# A minibinder against Rv0887c

The starting design is a 69-residue, three-helix minibinder that lays its first two helices against Rv0887c, an uncharacterized protein from Mycobacterium tuberculosis.

Target sequence: MSLSGPRIGRAHQQQGDTMAINVEPALSPHLVVDDAASAIDFYVKAFDAVELGRVPGPDGKLIHAALRINGFTVMLNDDVPQMCGGKSMTPTSLGGTPVTIHLTVTDVDAKFQRALNAGATVVTALEDQLWGDRYGVVADPFGHHWSLGQPVREVNMDEIQAAMSSQGDG

Starting binder: GKLSFREQVLQILIEAFREESDMYLSGKGQTPEEILDALRFLKAGFTYYGFPEEFDKELEKFQEKLKKQ

Structure prediction before any mutation:
Amino acid sequence: MSLSGPRIGRAHQQQGDTMAINVEPALSPHLVVDDAASAIDFYVKAFDAVELGRVPGPDGKLIHAALRINGFTVMLNDDVPQMCGGKSMTPTSLGGTPVTIHLTVTDVDAKFQRALNAGATVVTALEDQLWGDRYGVVADPFGHHWSLGQPVREVNMDEIQAAMSSQGDG
Amino acid sequence: GKLSFREQVLQILIEAFREESDMYLSGKGQTPEEILDALRFLKAGFTYYGFPEEFDKELEKFQEKLKKQ
């Protein structure tokens, strides 16, 4: 058995030959999916993910993997009920997920369409919001939810308050 | 005998650690940033499956080998 995954991305190198560790605070989602190898392929196609590494387990499923998406690390693995007291932890097994992962992006129209072309389905249509964002939500084929948003217009509170008070079309 | 699934997962993670650490010690093209990134990746895997002490033991062995160089 051998590990062949690529290395996680670059940290700042300090001067000298000694190994120096600078740890920046981070928050990284850890997703459970029904087919992690296929999920990696989907995230590369849908979100331009960069694979950082993968560890195959005893049954050929991936027990650990990491991607870079939108500059941040997202970890994932296959469902391994054997390590969770016999419990499956995928969104399909749990009947959904309460979590939506938000991606603030540029060119949200192209990126939303890219996700759909890769196999995501629409949960919330991509639309301009009264607060100046263009925003939509997709579900990936593994049951995880991703919102994509782009600030496209500056608004002030008077404009937002006026829009919230209006029910008319025109 | 057979190893349990849990024991097989641990063995795979230890082997993955040692492959990366041995590559670094041998000078086979890993930069300090690359080995640090590999260690972060591996720590997340060990921790997720409930093996944080085993990661620490492998890290200590690696650090001792680095001091000898």
């Amino acid at each position: 058995m051998s590990l062949s995954g690529p290395r996680i991305g670059r940290a700042h190198q300090q001067q000298g030959d000694t190994m120096a560790i600078n740890v920046e605070p981070a928050l990284s989602p850890h997703l459970v999916v029904d087919d992690a190898a296929s999920a990696i392929d989907f995230y590369v196609k849908a979100f331009d993910a960069v694979e950082l590494g993968r560890v195959p387990g005893p049954d050929g499923k991936l027990i650990h993997a990491a991607l870079r998406i939108n500059g941040f690390t997202v970890m994932l693995n296959d469902d391994v009920p054997q390590m969770c007291g016999g419990k499956s932890m995928t969104p399909t097994s749990l009947g959904g997920t309460p979590v939506t992962i938000h991606l603030t992006v540029t060119d949200v129209d192209a990126k939303f369409q890219r996700a759909l072309n890769a196999g995501a389905t629409v949960v919330t249509a991509l639309e301009d919001q009264l607060w100046g964002d263009r925003y939509g939500v997709v579900a990936d084929p593994f049951g995880h939810h991703w919102s994509l948003g782009q600030p496209v217009r500056e608004v002030n509170m008077d404009e937002i308050q006026a829009a919230m008070s209006s029910q008319g079309d025109g | 005998g057979k190893l349990s699934f849990r024991e097989q997962v641990l063995q795979i993670l230890i082997e993955a650690f040692r492959e990366e650490s041995d590559m670094y010690l041998s000078g086979k093209g890993q930069t300090p940033e690359e080995i640090l990134d590999a260690l972060r990746f591996l720590k997340a895997g060990f921790t997720y499956y409930g093996f944080p002490e085993e990661f620490d033991k492998e890290l200590e062995k690696f650090q001792e080998k680095l001091k000898k160089q």

On the binder's first helix, Phe5, Gln8, Val9 and Ile12 gather around target Pro58. On the second, Phe41 lies across the target strands carrying Gly53 to Val55 and His64 to Ala66, and both Phe41 and Gly45 make backbone hydrogen bonds to target His64. Binder Tyr49 meets target Ile63, Val80 and Met83.

All structures and binding outcomes here are predicted, not measured. Each trial mutates the parent, meaning the best binder so far.

## The loop contacts and the end of helix 2

Trial 1 makes Phe5→Tyr/Gln30→Val/Tyr48→His. Phe5 touches target Pro58, Gln82 and Met83, Gln30 sits in a loop without a steady partner, and Tyr48 rests against target His30 and Asn77. Predicted affinity is essentially unchanged, so the parent stays. In a shifted pose, Tyr5 adds target Val80, while His48 keeps His30 and hydrogen-bonds to Asn77. Both replacements remain aromatic and may simply do much the same job.

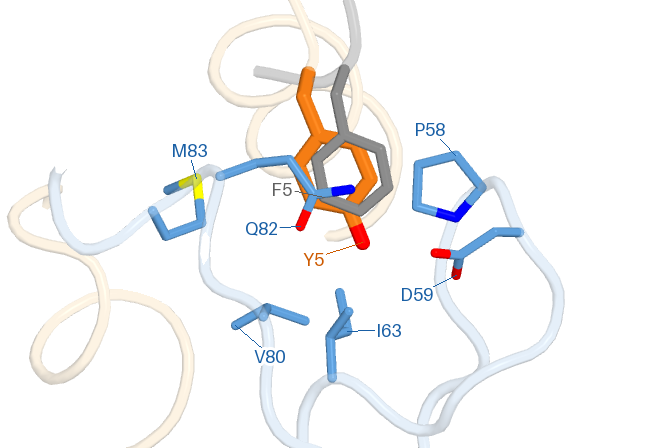
Phe5→Tyr, with the old side chain gray, the new one orange, and target residues including Pro58, Gln82 and Met83 blue. Dashes in these pictures mark polar contacts in a single prediction; the text follows the consensus of the predictions, so the two can differ.

Trial 2 tries Ala16→Arg/Tyr48→Leu, changing a helix 1 alanine with no steady contact and the tyrosine beside target His30 and Asn77. The variant is level with the parent by the score and is set aside. The binder shifts, Arg16 hydrogen-bonds to the backbone of target Arg54, and Leu48 holds His30 but loses Asn77. The gain and loss could cancel, or neither may matter much.

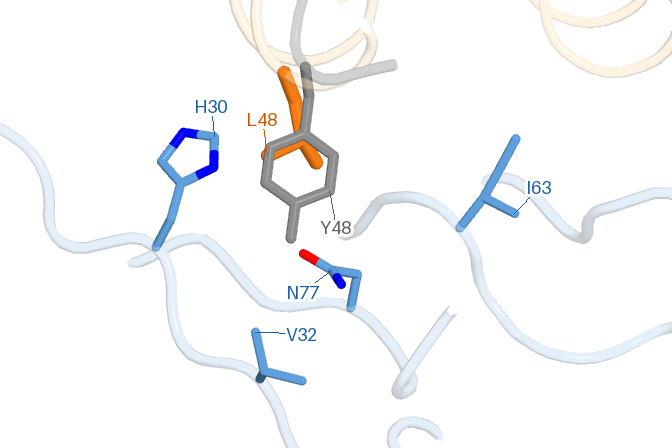
Tyr48→Leu beside target His30, Val32, Ile63 and Asn77.

Trial 3 combines Phe5→Tyr/Met23→Lys, both on helix 1. Phe5 lies against target Pro58, Gln82 and Met83, whereas Met23 has no lasting contact. The pair is predicted to boost binding and becomes the parent. The pose moves, but Tyr5 keeps the same partners and Lys23 finds none, so the contacts do not explain the gain. Tyr5 was also present in trial 1, which cautions against crediting it alone.

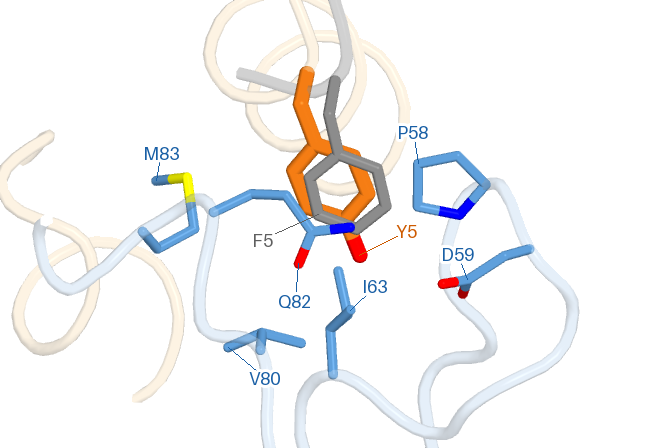
Phe5→Tyr among target Pro58, Asp59, Gln82 and Met83.

## The target's N-terminal stretch and neighboring strands

Trial 4 introduces Tyr5→Phe/Gln63→Leu/Lys67→Ala. Tyr5 touches target Pro58, Gln82 and Met83. On helix 3, Gln63 hydrogen-bonds to the backbone of target Met19, and Lys67 contacts target Asp17. Predicted affinity decreases sharply, and the mutations are dropped. The binder can no longer be placed reliably, leaving no new contacts to read. Leucine cannot make glutamine's side-chain hydrogen bond, a plausible cause, though the three mutations are not separated.

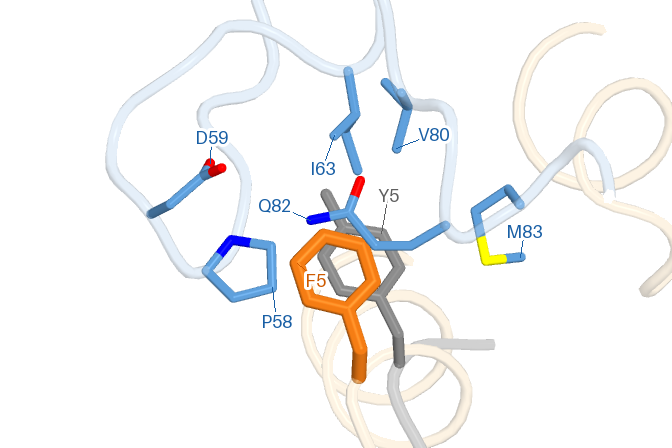
Tyr5→Phe with target Pro58, Asp59, Gln82 and Met83.

Trial 5 makes Ala16→Val/Leu36→Ile. Ala16 lacks a steady partner, and Leu36 on helix 2 only grazes target Ile21. Predicted binding holds about even, and the parent is retained. Val16 reaches target Met1 and Ile36 settles against Ile21, but binder Leu13 and Phe41 lose target Ile63 and Arg54, respectively. This looks like packing redistributed without net benefit.

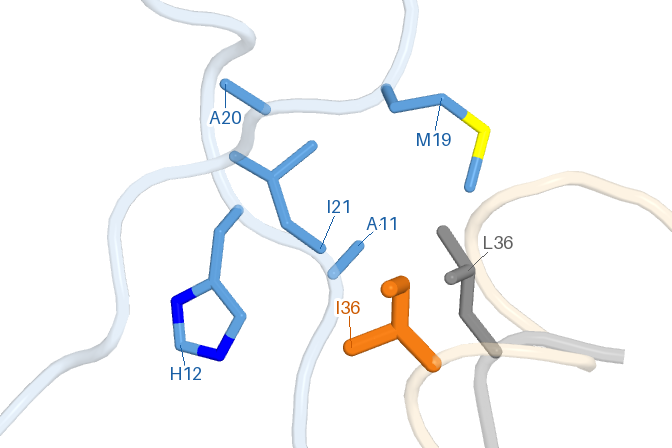
Leu36→Ile near target Ala11, Met19 and Ile21.

Trial 6 brings in Gly45→Tyr/Tyr48→His on helix 2. Gly45 makes its backbone hydrogen bond to target His64, and Tyr48 touches target His30 and Asn77. This design is far inferior by the score and is discarded. No dependable bound structure emerges. Since His48 was tolerated in trial 1, suspicion falls on Tyr45: glycine lets a helix approach a strand closely, and a bulky ring probably prevents that.

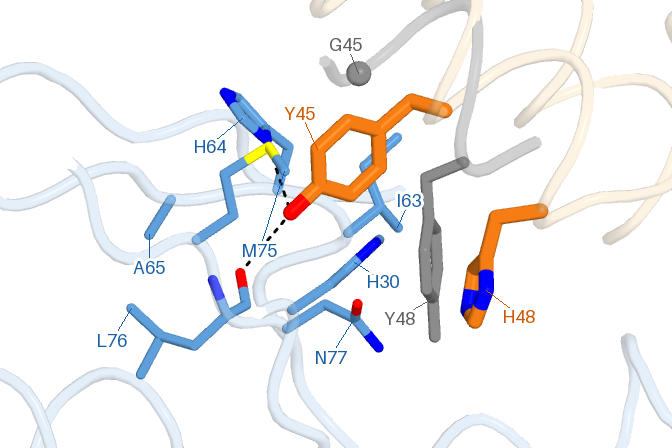
Gly45→Tyr/Tyr48→His with target His30, His64, Met75 and Asn77.

Trial 7 pairs Tyr5→Phe/Arg40→Leu. Tyr5 sits against target Pro58, Gln82 and Met83, while Arg40 on helix 2 touches target Val23 and hydrogen-bonds to the backbone of Asn22. There is no appreciable change in predicted affinity, and neither mutation is kept. Phe5 adds target Val80, and Leu40 contacts target Gly9, Ala11, Ile21 and Val23. Nonpolar packing may compensate for the polar groups removed.

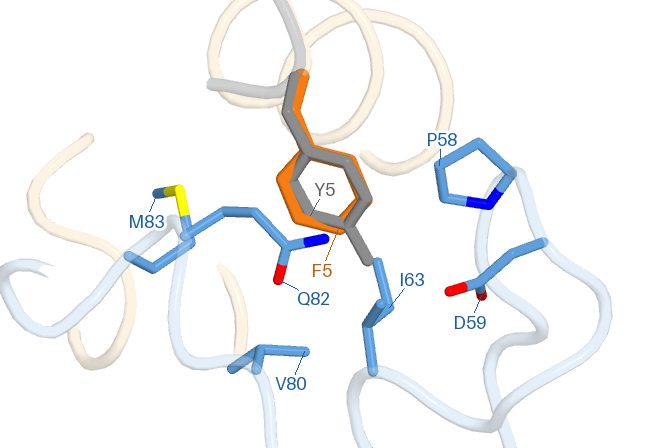
Tyr5→Phe beside target Pro58, Val80, Gln82 and Met83.

Trial 8 makes Arg40→Leu/Glu53→Lys, replacing the same arginine at target Asn22 and Val23 along with a helix 3 glutamate that has no steady contact. Predicted affinity increases, and both mutations carry forward. Leu40 lies against target Ile21 and Val23, natural partners for an aliphatic side chain, while Lys53 finds no regular partner. Leu40 brought no net gain in trial 7, so keeping Tyr5 or reversing the charge at position 53 may contribute.

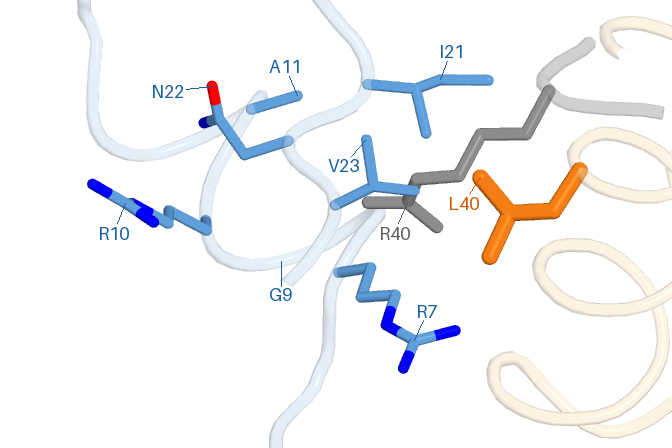
Arg40→Leu next to target Ile21, Asn22 and Val23.

## The central strands and their flanks

Trial 9 tests Ile12→Thr/Tyr49→Trp. Ile12 touches target Gly57 and Pro58. Tyr49 hydrogen-bonds to the backbone of target Ile63 and nestles against Ile63, Val80 and Met83. By the score this is roughly a tie, leaving the parent in place. Thr12 switches to target Ile63, while Trp49 preserves the hydrogen bond and contacts target Asn77, Val80 and Met83. Tryptophan probably substitutes well because it too combines an aromatic surface with a hydrogen-bond donor.

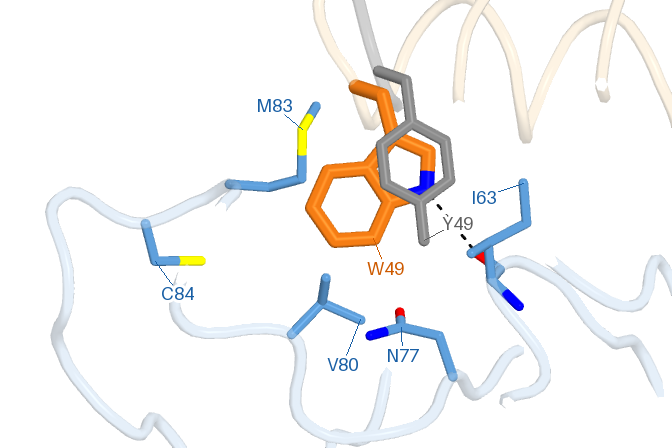
Tyr49→Trp among target Ile63, Asn77, Val80 and Met83.

Trial 10 applies Leu36→Ile/Ala44→Glu to helix 2. Leu36 now rests on target Ile21, and Ala44 just brushes target His64 and Met75. Predicted affinity hardly moves, and the parent stands. In an altered pose, Ile36 meets target Ala11, Met19 and Ile21, and Glu44 leans on Met75. Binder Gln63 loses its hydrogen bond to target Met19, perhaps offsetting the added packing.

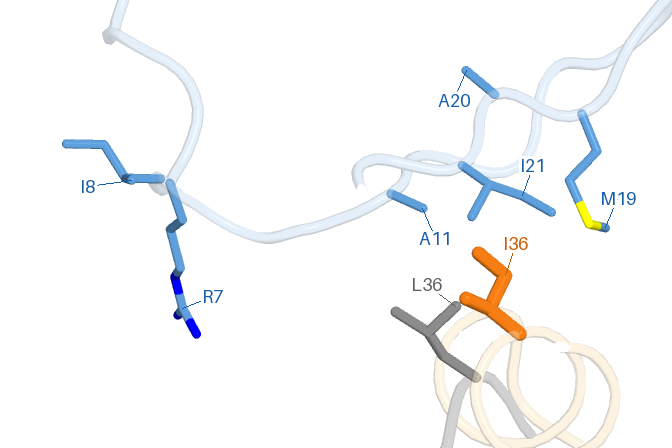
Leu36→Ile with target Arg7, Ala11, Met19 and Ile21.

Trial 11 makes Arg6→Tyr/Phe41→Gln. Arg6 on helix 1 touches target Met83, and Phe41 covers target Gly53 to Val55 and His64 to Ala66. The pair is predicted to diminish binding greatly and is not kept. Tyr6 still reaches Met83. Gln41 retains its backbone bond to His64 but now lies against target Leu52, Ala66 and Thr73, and the shifted binder loses the hydrogen bonds made by its Gly45 and Gln63. The likeliest explanation is that a flexible, polar glutamine cannot replace a flat hydrophobic ring across these strands.

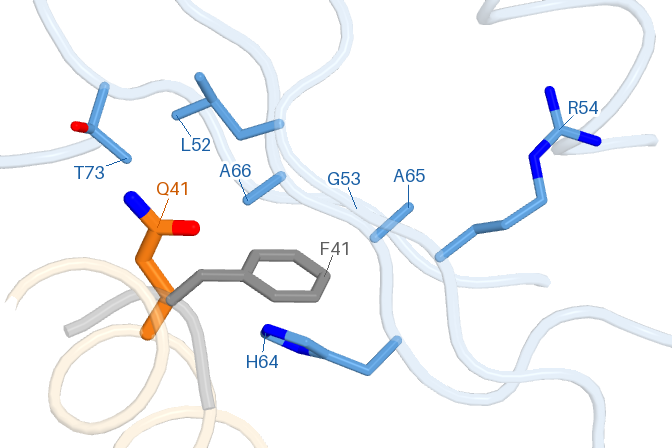
Phe41→Gln beside target Leu52, Gly53, His64, Ala66 and Thr73.

Trial 12 combines Leu13→Phe/Tyr49→Trp/Lys67→Ala. Leu13 on helix 1 scarcely reaches target Val55, Tyr49 engages target Ile63, Val80 and Met83, and Lys67 skims target Gly16 to Thr18. The result is superior by the score and becomes the parent. Phe13 contacts target Val55, Ile63 and His64, Trp49 keeps the Ile63 backbone bond along with Val80 and Met83, and Ala67 has no steady partner. Trp49 brought no net gain in trial 9, so fuller packing by Phe13 is an attractive but unproven explanation. Ala67 being tolerated here also strengthens the case against Leu63 in trial 4.

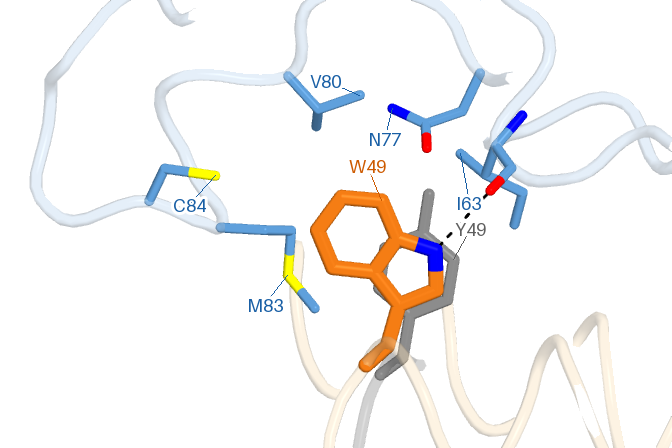
Tyr49→Trp with target Ile63, Val80, Met83 and Cys84.

## The edges of the interface

Trial 13 introduces Ile12→Thr/Pro32→Arg. Ile12 lies against target Gly57 and Pro58, while Pro32, early in helix 2, makes no steady contact. Predicted affinity increases slightly, and both mutations are kept. Thr12 moves to target Ile63, Arg32 forms a salt bridge with target Asp17 and touches Met19, and binder Tyr5 gains a hydrogen bond to target Asp59. Those Thr12 and Tyr5 contacts also appeared in trial 9 without net benefit, making Arg32 the more likely contributor.

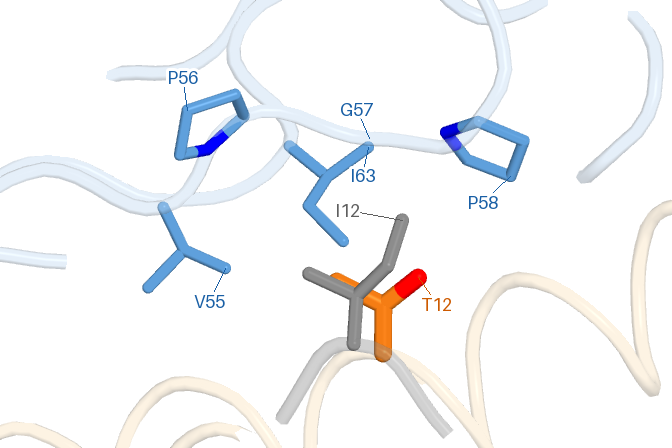
Ile12→Thr near target Val55, Gly57, Pro58 and Ile63.

Trial 14 makes Lys43→Arg/Tyr48→Thr on helix 2, where Lys43 touches target Val23 and Tyr48 now touches only target His30. Predicted binding is much the same, so the parent remains. Each replacement keeps its predecessor's partner, suggesting that neither contact depends on the exact side chain.

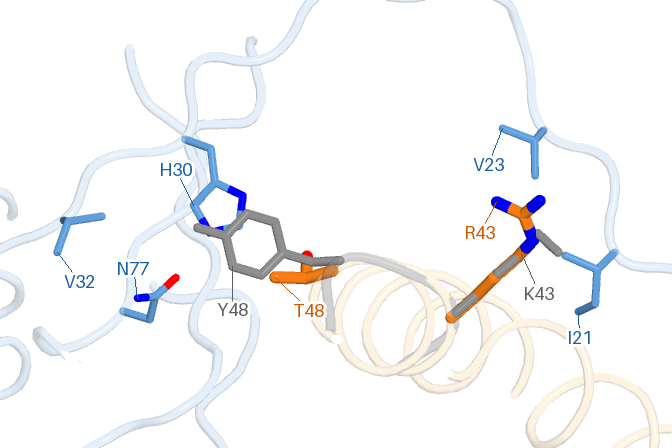
Lys43→Arg/Tyr48→Thr with target Ile21, Val23, His30 and Asn77.

## The whole interface

The best design comes from trial 13 and carries Phe5→Tyr/Ile12→Thr/Leu13→Phe/Met23→Lys/Pro32→Arg/Arg40→Leu/Tyr49→Trp/Glu53→Lys/Lys67→Ala. It is far superior to the start by the score, and its interface is predicted with confidence.

Final binder: GKLSYREQVLQTFIEAFREESDKYLSGKGQTREEILDALLFLKAGFTYWGFPKEFDKELEKFQEKLAKQ

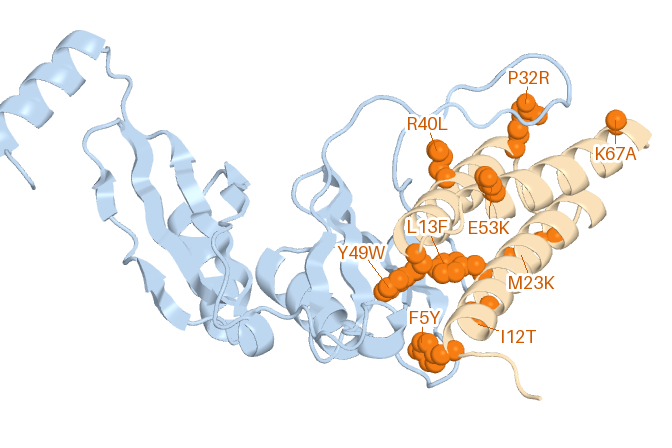
The final complex, with the target pale blue, the binder pale orange, and side chains that differ from the start as orange spheres.

At the center, the predictions favor binder Phe41 across the target strands and Gly45 close against target His64. Around these they favor aromatic side chains: phenylalanine at binder position 13 against target Val55, Ile63 and His64, tyrosine at 5 between target Pro58 and Met83, and tryptophan or tyrosine at 49 to hydrogen-bond with the backbone of target Ile63.

Along the target's N-terminal stretch, the favored designs offer aliphatic residues at binder positions 36 and 40 for target Met19 and Ile21, arginine at 32 for target Asp17, and glutamine at 63 for the backbone of target Thr18 and Met19. Binder position 48 is permissive, accepting tyrosine, histidine, leucine or threonine. Because the mutations came in groups, these individual preferences remain inferences. The predictions argue most strongly against bulk at binder position 45, a polar replacement for the ring at 41 and, less certainly, a nonpolar residue at 63.